Side-chain requirements for a nanobody directed at HypA

A protein surface that mixes aliphatic and charged groups poses an awkward chemical problem. Covering the former is favorable, but any charge or backbone amide buried along the way loses its water and needs a new partner. The site examined here, on the bacterial nickel metallochaperone HypA, was such a surface: a strand rich in valine, leucine and alanine, flanked by a helix and bordered by glutamates and lysines. All structures and binding outcomes described here were computed by a model rather than measured.

The target sequence was: MHESAMMKNLVRQIDDVATREGAKSVVSISVWLGALSHFTPEHFVEHFREDAKGSLAEGAEVKFEVSNDTQDPKAQDAVLVAVEVSED

The starting nanobody was: QVQLQESGGGLVQAGGSLRLSCAASGSRLIVFPMTWYRQAPGKQREWVATMIGGYSISYASSVEGRFTLSRDNAKNTVYLQMNSLKPEDTAVYYCNLSLFGEDYWGQGTQVTVSS

Backbone model:
């Protein structure tokens, strides 16, 4: 539930940025997963692919860094750290 | 390969302002992490400010309130606006992009603040 809202906001953010920059598609996104985020890479991709349908982010590769530090201030977050685009 | 180029350094009186630029080339990244460091003569390199993602920005306590990061994605450039400059801000300023084990540095730009 909280994870679904976070994913929708993340996809909207990606789509908005890519649109403003005139991109034709998003090639990849890079995500840092906090140790307490409730996402594994596989679960993140499943939610991302569903929510990205119909957006410029559809079909984007998702790259991960997974933290094991439960004391990190962002441990409960999934943080978007990079977006790579194409203008084909 | 990503290449970084800093610019905008120079000599300024205390209380003055400068805007540093870090332009990234060789990549189609429109959102990417960017960190500023500085190094004064005879001192260790000091973290100044970091931008991660579209809106995650943090500053060292010594510059918070005086320095502001911003980004121009069309130019693939991050800016460091430095206001209310002090002599202790004198240093070579470096930009750095570190992404999943890849680490890119510019050559640095000199900032000198006279009293």

Residues were numbered sequentially along each chain, without an antibody numbering scheme. Every swap was made in the binder, and each mutant was built on and compared with the template, meaning the best design up to that point.

The first mutant was L29H+I30M+V31A+L99P. In CDR1, Leu29 had rested on target Glu84, Ile30 on target Val17, Glu21, Val83 and Val85, and Val31 on target Ala82 and Val83; both Ile30 and Val31 made backbone hydrogen bonds with Val83. Leu99 of CDR3 had touched target Ala82. The swaps were predicted to destabilize the complex severely. No reliable pose emerged, though replacing β-branched residues, which favor extended backbone, may have disturbed the strand pairing.

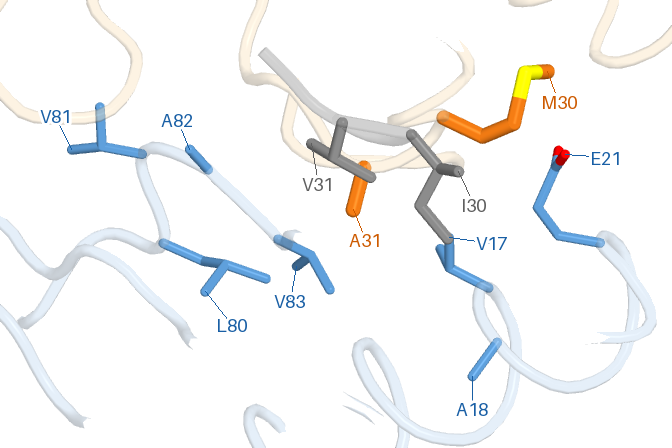
I30M and V31A are shown near target Val17, Ala82 and Val83, with old side chains gray, new ones orange and target residues blue. Each close-up shows one of several predicted models, with close polar atoms joined by dashes; the text follows the consensus of the predictions, so the two can differ.

I30V+V31K+F32M+I52F altered the same pairing residues, Ile30 and Val31, along with Phe32, which had grazed target Val81 and Ala82, and CDR2 Ile52, which had grazed target Val79 and Val81. Predicted affinity fell. The model again could not place the binder with confidence; a lysine facing the aliphatic strand was one plausible liability.

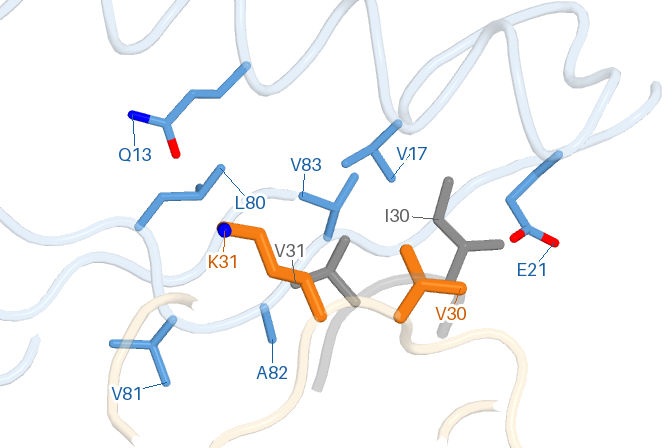
I30V and V31K are shown with target Val17, Glu21 and Leu80 through Val83.

L29P+Y55K replaced the leucine on target Glu84 and a CDR2 tyrosine lying against Gln13 of the target helix. This pair was predicted to weaken binding greatly, and the pose was uncertain. Proline restricts the backbone and may have distorted CDR1, but its effect could not be separated from that of the lysine.

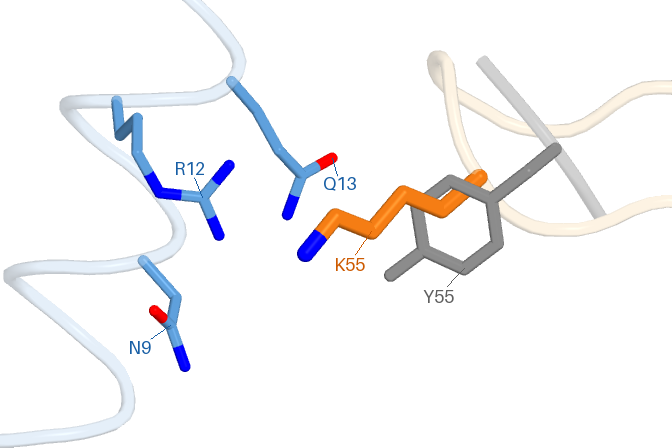
Y55K is shown beside target Asn9, Arg12 and Gln13.

R28Y changed a CDR1 arginine that had packed on target Val85 and Glu87, with a backbone hydrogen bond to the former and a salt bridge to the latter. The swap was predicted to destabilize the complex. Tyrosine cannot form that salt bridge, but without a dependable pose the cause remained open.

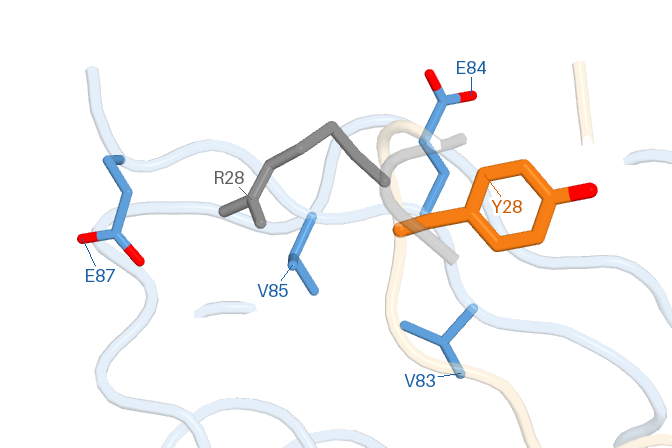
R28Y is shown with target Val83, Glu84, Val85 and Glu87.

S98R lengthened a CDR3 residue that had made no persistent contact with the target. Predicted affinity rose, and the mutant became the template. Arg98 formed a salt bridge with target Glu65, so the gain probably came from a long cationic side chain reaching a carboxylate that serine could not.

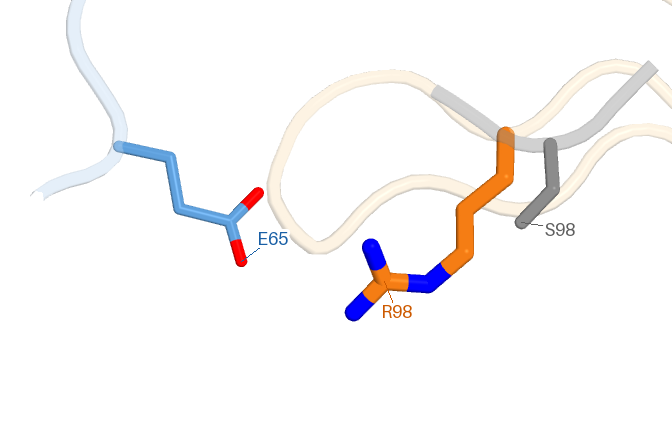
S98R is shown with target Glu65.

I52F+G54L enlarged two CDR2 residues, neither in steady contact with the target in this template. The pair was predicted to strengthen binding and was carried forward. Phe52 settled against target Trp32, Lys74, Val79 and Val81, while Leu54 lay on target Gln13. Added nonpolar burial was the likely benefit, although the share of each swap was unknown.

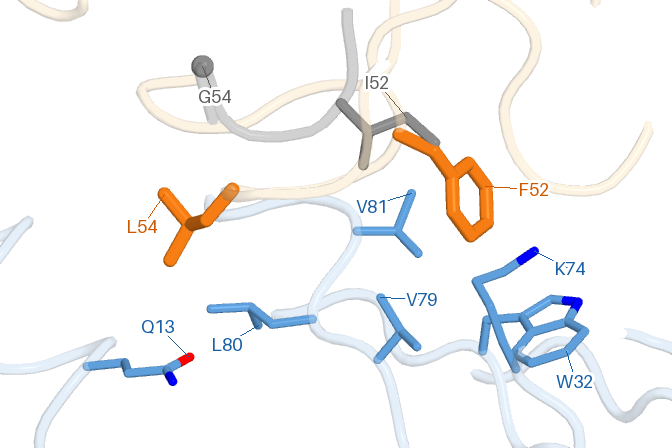
I52F and G54L are shown among target Gln13, Trp32, Lys74, Val79 and Val81.

R28Y+L99F put aromatic rings in place of the arginine engaging target Val85 and Glu87 and the leucine on target Ala82. Predicted affinity fell steeply. Tyr28 kept the backbone bond and packing but no salt bridge, and Phe99 touched target Ser30 and Ala82. Elsewhere, binder Val31, Phe52 and Asn73 lost their packing on target Val17, Val79 and Glu21, respectively, suggesting that the added bulk shifted the binder.

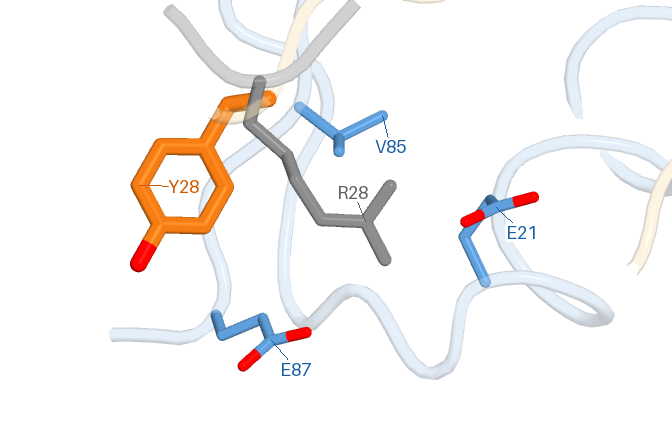
R28Y is shown with target Glu21, Val85 and Glu87.

F100H changed a CDR3 ring that had covered target Ser30, Val31, Lys63, Phe64 and Glu65. It was predicted to stabilize the complex and entered the template. His100 still packed on Lys63 and Phe64 and now hydrogen-bonded to Ser30. This largely polar patch apparently suited a side chain able to satisfy the serine hydroxyl.

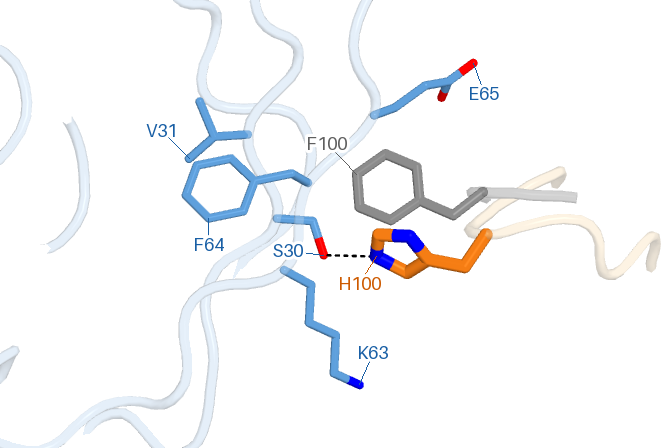
F100H is shown with target Ser30, Val31, Lys63, Phe64 and Glu65.

F52L+G53D replaced the ring lodged among target Trp32, Lys74, Val79 and Val81, and a glycine that had skimmed target Leu80 and Val81. The mutant was predicted to weaken binding. Leu52 retained only Lys74, and Asp53 lay against Val79. Lost packing and a carboxylate on a nonpolar surface probably outweighed new polar contacts from binder Ser27 and Arg28 to target Glu84 and Glu21.

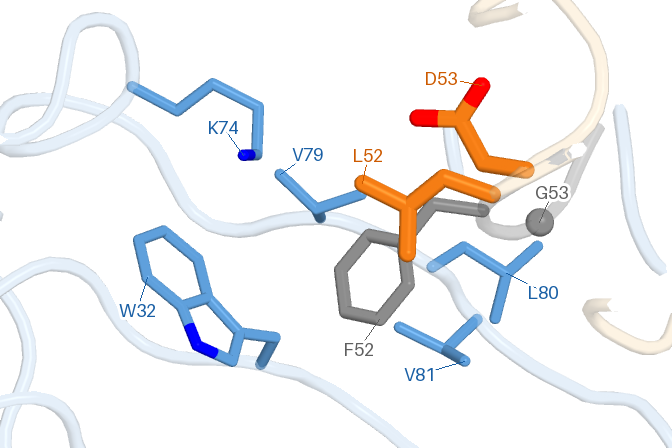
F52L and G53D are shown with target Trp32, Lys74, Val79, Leu80 and Val81.

R28E+I30L+S56G+L99F touched all three loops. Arg28 had paired with target Glu87, Ile30 had bridged the target's helix and strand, Ser56 had brushed target Lys74, and Leu99 had rested on target Ala82. A large fall in affinity was predicted, with no trustworthy pose. Repulsion between the new glutamate and nearby target carboxylates may have contributed, as may the altered shapes at positions 30 and 99.

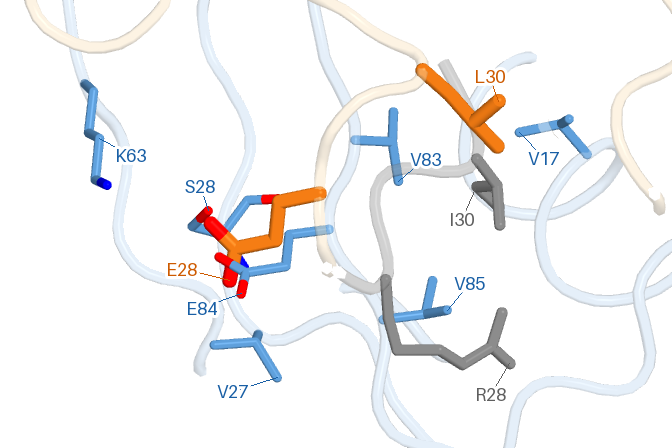
I30L and R28E are shown near target Val17, Val83, Glu84 and Val85, with the mutant laid onto the earlier design's pose.

F52A+L99I removed the ring from the patch around target Trp32 and Val79 and moved the branch point of the leucine on target Ala82. The swaps were predicted to destabilize the complex markedly. Ala52 made no lasting contact, Ile99 only grazed target Ser30 and Ala82, and binder Ala74 lost its backbone hydrogen bond to target Glu21. Poorer packing in both loops was the likely cause.

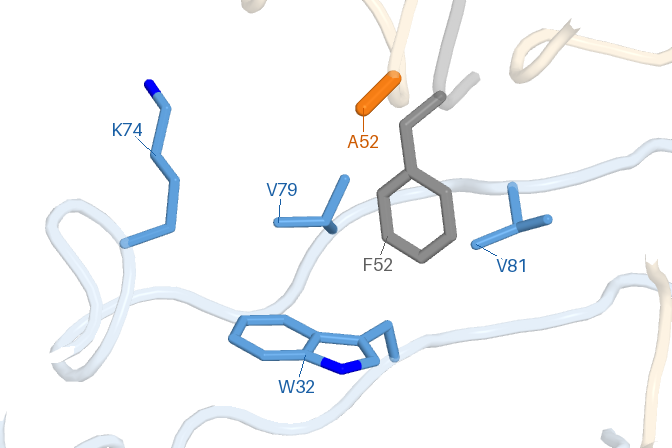
F52A is shown with target Trp32, Lys74, Val79 and Val81.

P33S+H100N exchanged a CDR1 proline on target Val81 and the histidine engaging target Ser30, Lys63 and Phe64. Predicted affinity rose, making this the new template. Ser33 still touched Val81, and Asn100 kept the Ser30 bond and Lys63 packing. CDR1 rearranged: binder Phe32 gained target Val17 and Leu80, and Leu29 gained target Ala82, while Ile30 and Val31 gave up some packing. Removing proline may have let the loop lie better along the strand, though neither swap was tested alone.

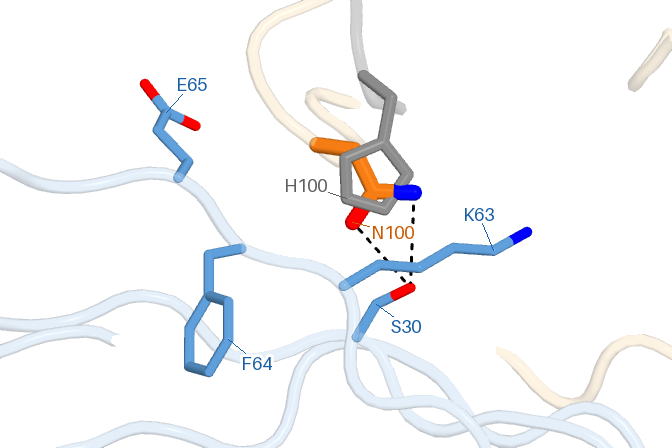
H100N is shown with target Ser30, Lys63, Phe64 and Glu65.

In R28Q+F32N+R98H+G101S, the outgoing arginines had formed salt bridges with target Glu87 and Glu65, Phe32 had covered target Val17 and Leu80 through Val83, and Gly101 had barely reached Glu65. Binding was predicted to weaken sharply. Gln28 hydrogen-bonded to Glu87, His98 and the Ser101 backbone to Glu65, and Asn32 to the target strand's backbone, but Asn32 packed only on Val81. These bonds seemingly could not repay the lost aromatic burial and charge pairing.

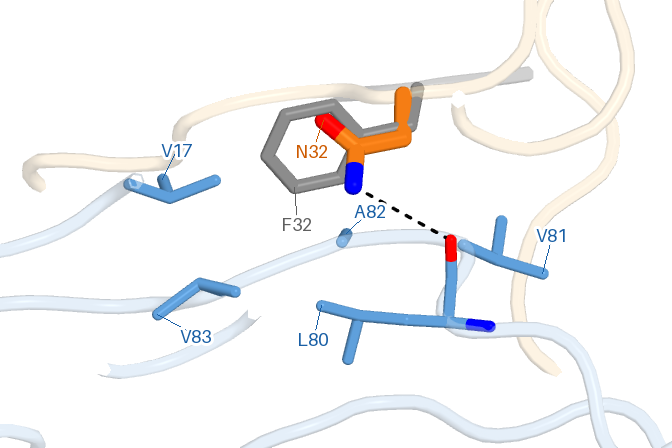
F32N is shown with target Val17 and Leu80 through Val83.

R28A+N100W shortened the arginine on target Val85 and Glu87 and enlarged the asparagine on target Ser30 and Lys63. Predicted affinity fell. Ala28 kept its Val85 contacts without the salt bridge, while Trp100 reproduced the asparagine's contacts. The indole may have been too bulky for a site where it gained nothing, but the contacts did not settle which swap was responsible.

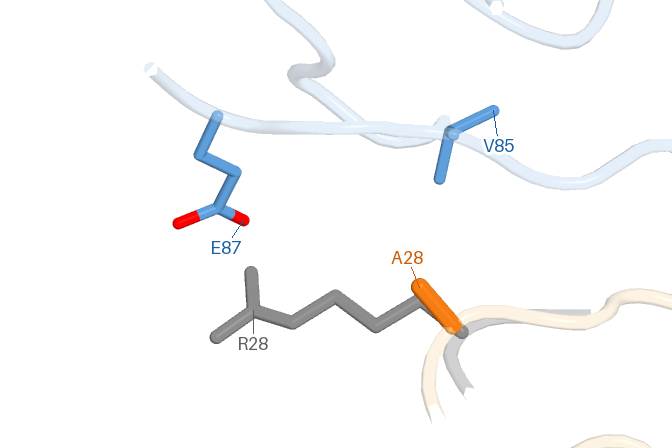
R28A is shown with target Val85 and Glu87.

F52S changed only the ring then resting on target Trp32, Lys74 and Val79. It was predicted to weaken binding. Ser52 scarcely reached Lys74 and Val79, and new hydrogen bonds from binder Ser33 to the backbone of target Leu80 and Val81 did not compensate. This isolated swap supported the inference that position 52 needed a large nonpolar side chain.

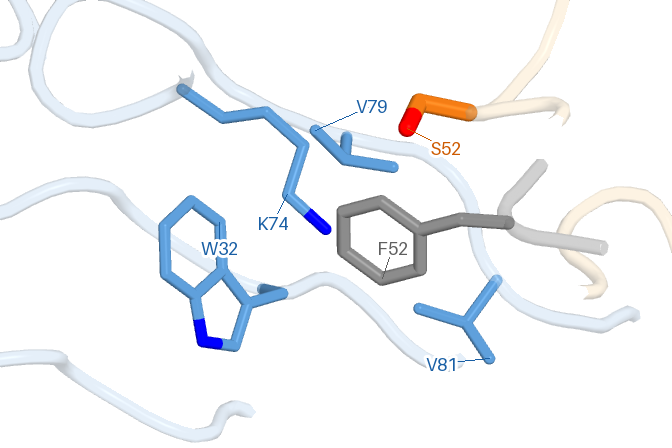
F52S is shown with target Trp32, Lys74, Val79 and Val81.

R28G deleted the side chain that had packed on target Val85 and paired with Glu87. Predicted affinity was essentially unchanged, and the template was retained. Gly28 preserved the backbone bond to Val85; binder Ile30 regained target Val83 as Leu29 left target Ala82 and Glu84. The salt bridge thus appeared dispensable here, and its loss alone seemed a poor explanation for earlier declines.

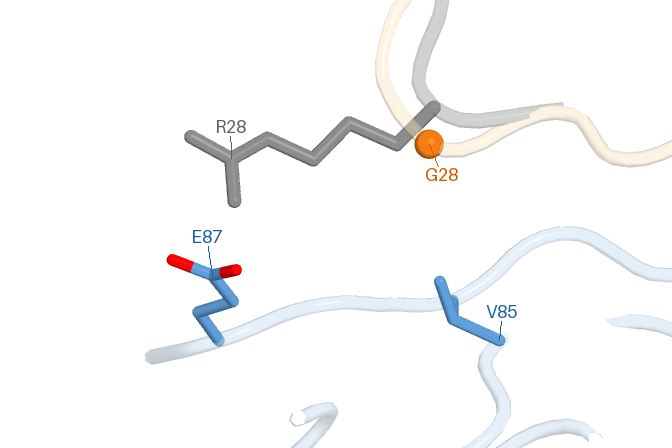
R28G is shown with target Val85 and Glu87.

R28Y+L99F was then made in this later template, where Arg28 still engaged target Val85 and Glu87 but Leu99 only skimmed target Ser30, Val81 and Ala82. Once more the pair was predicted to destabilize the complex severely. Tyr28 held Val85 and Phe99 packed on Ser30 and Ala82, while binder Asn100 lost its hydrogen bond to Ser30. The ring at 99 may have crowded out its neighbor, although the tyrosine could also have contributed.

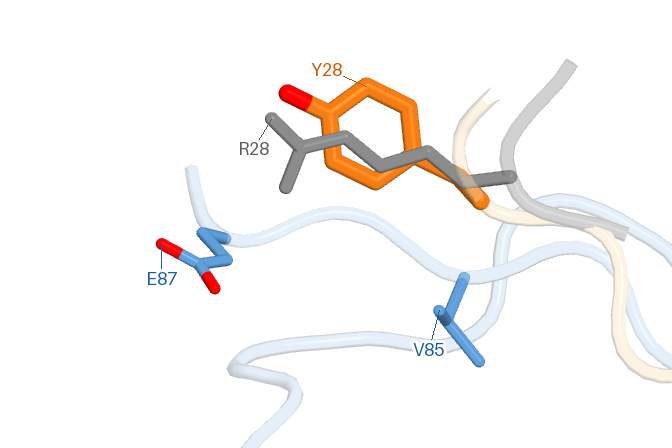
R28Y is shown with target Val85 and Glu87.

R28G+M34L+Y55N+S58D combined removal of the arginine on target Val85 and Glu87 with changes to Tyr55, by then barely in reach of target Gln13, and to Met34 and Ser58, which had no steady target contacts. The mutant was predicted to strengthen binding and became the template. Asp58 formed a salt bridge with target Lys74, and Asn55 hydrogen-bonded to the backbone of target Ala78. Gly28 kept its backbone bond, Leu34 stayed clear of the target, and binder Ser33 gained hydrogen bonds to the strand. Since R28G alone had been neutral, the new polar contacts in CDR2 were the likeliest source of the gain.

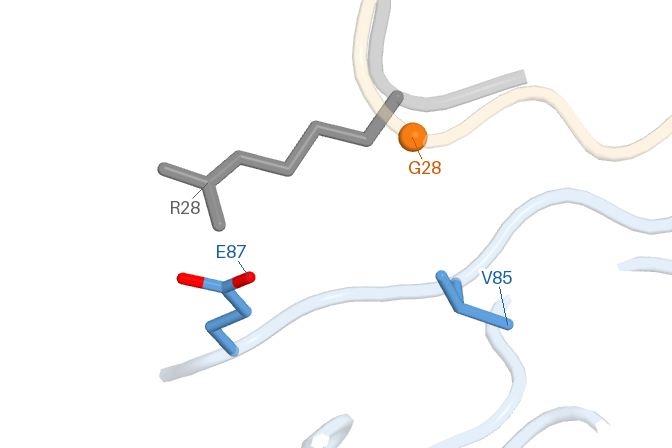
R28G is shown with target Val85 and Glu87.

That mutant was the best design overall, with a confidently modelled interface and a predicted affinity far above that of the starting nanobody. It carried R28G+P33S+M34L+I52F+G54L+Y55N+S58D+S98R+F100N, and its sequence was: QVQLQESGGGLVQAGGSLRLSCAASGSGLIVFSLTWYRQAPGKQREWVATMFGLNSIDYASSVEGRFTLSRDNAKNTVYLQMNSLKPEDTAVYYCNLRLNGEDYWGQGTQVTVSS

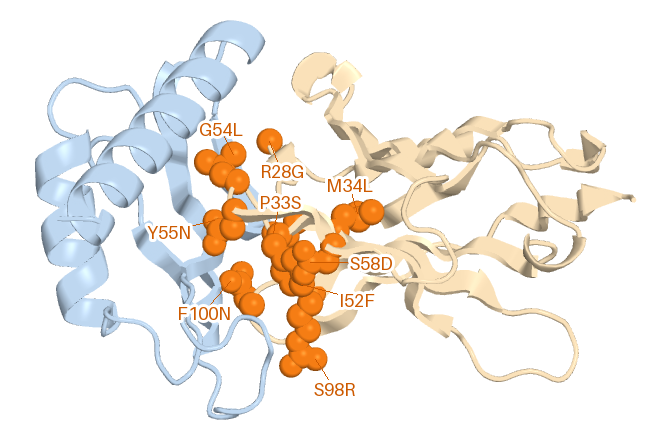
The whole final complex is shown with the target pale blue, the binder pale orange and side chains that differ from the start as orange spheres.

Overall, the predictions favored a binder whose CDR1 paired with the target backbone from Leu80 to Val85. Binder Ile30 and Phe32 supplied nonpolar cover between that strand and target Val17, Ser33 offered hydrogen bonds where proline could not, and position 28 needed no side chain. In CDR2 they favored an aromatic residue at 52 over target Lys74 and Val79, accompanied by leucine at 54 against target Gln13 and Leu80. Around this core they favored matched polar groups: binder Arg98 for target Glu65, Asp58 for target Lys74, Asn55 for the target Ala78 backbone, and a compact hydrogen-bonding residue at 100 for target Ser30. They disfavored shrinking Phe52 and placing tyrosine at 28. Mutants that replaced Ile30, Val31, Phe32 or Leu99 also had lower predicted affinity, although those swaps were only ever tested alongside others.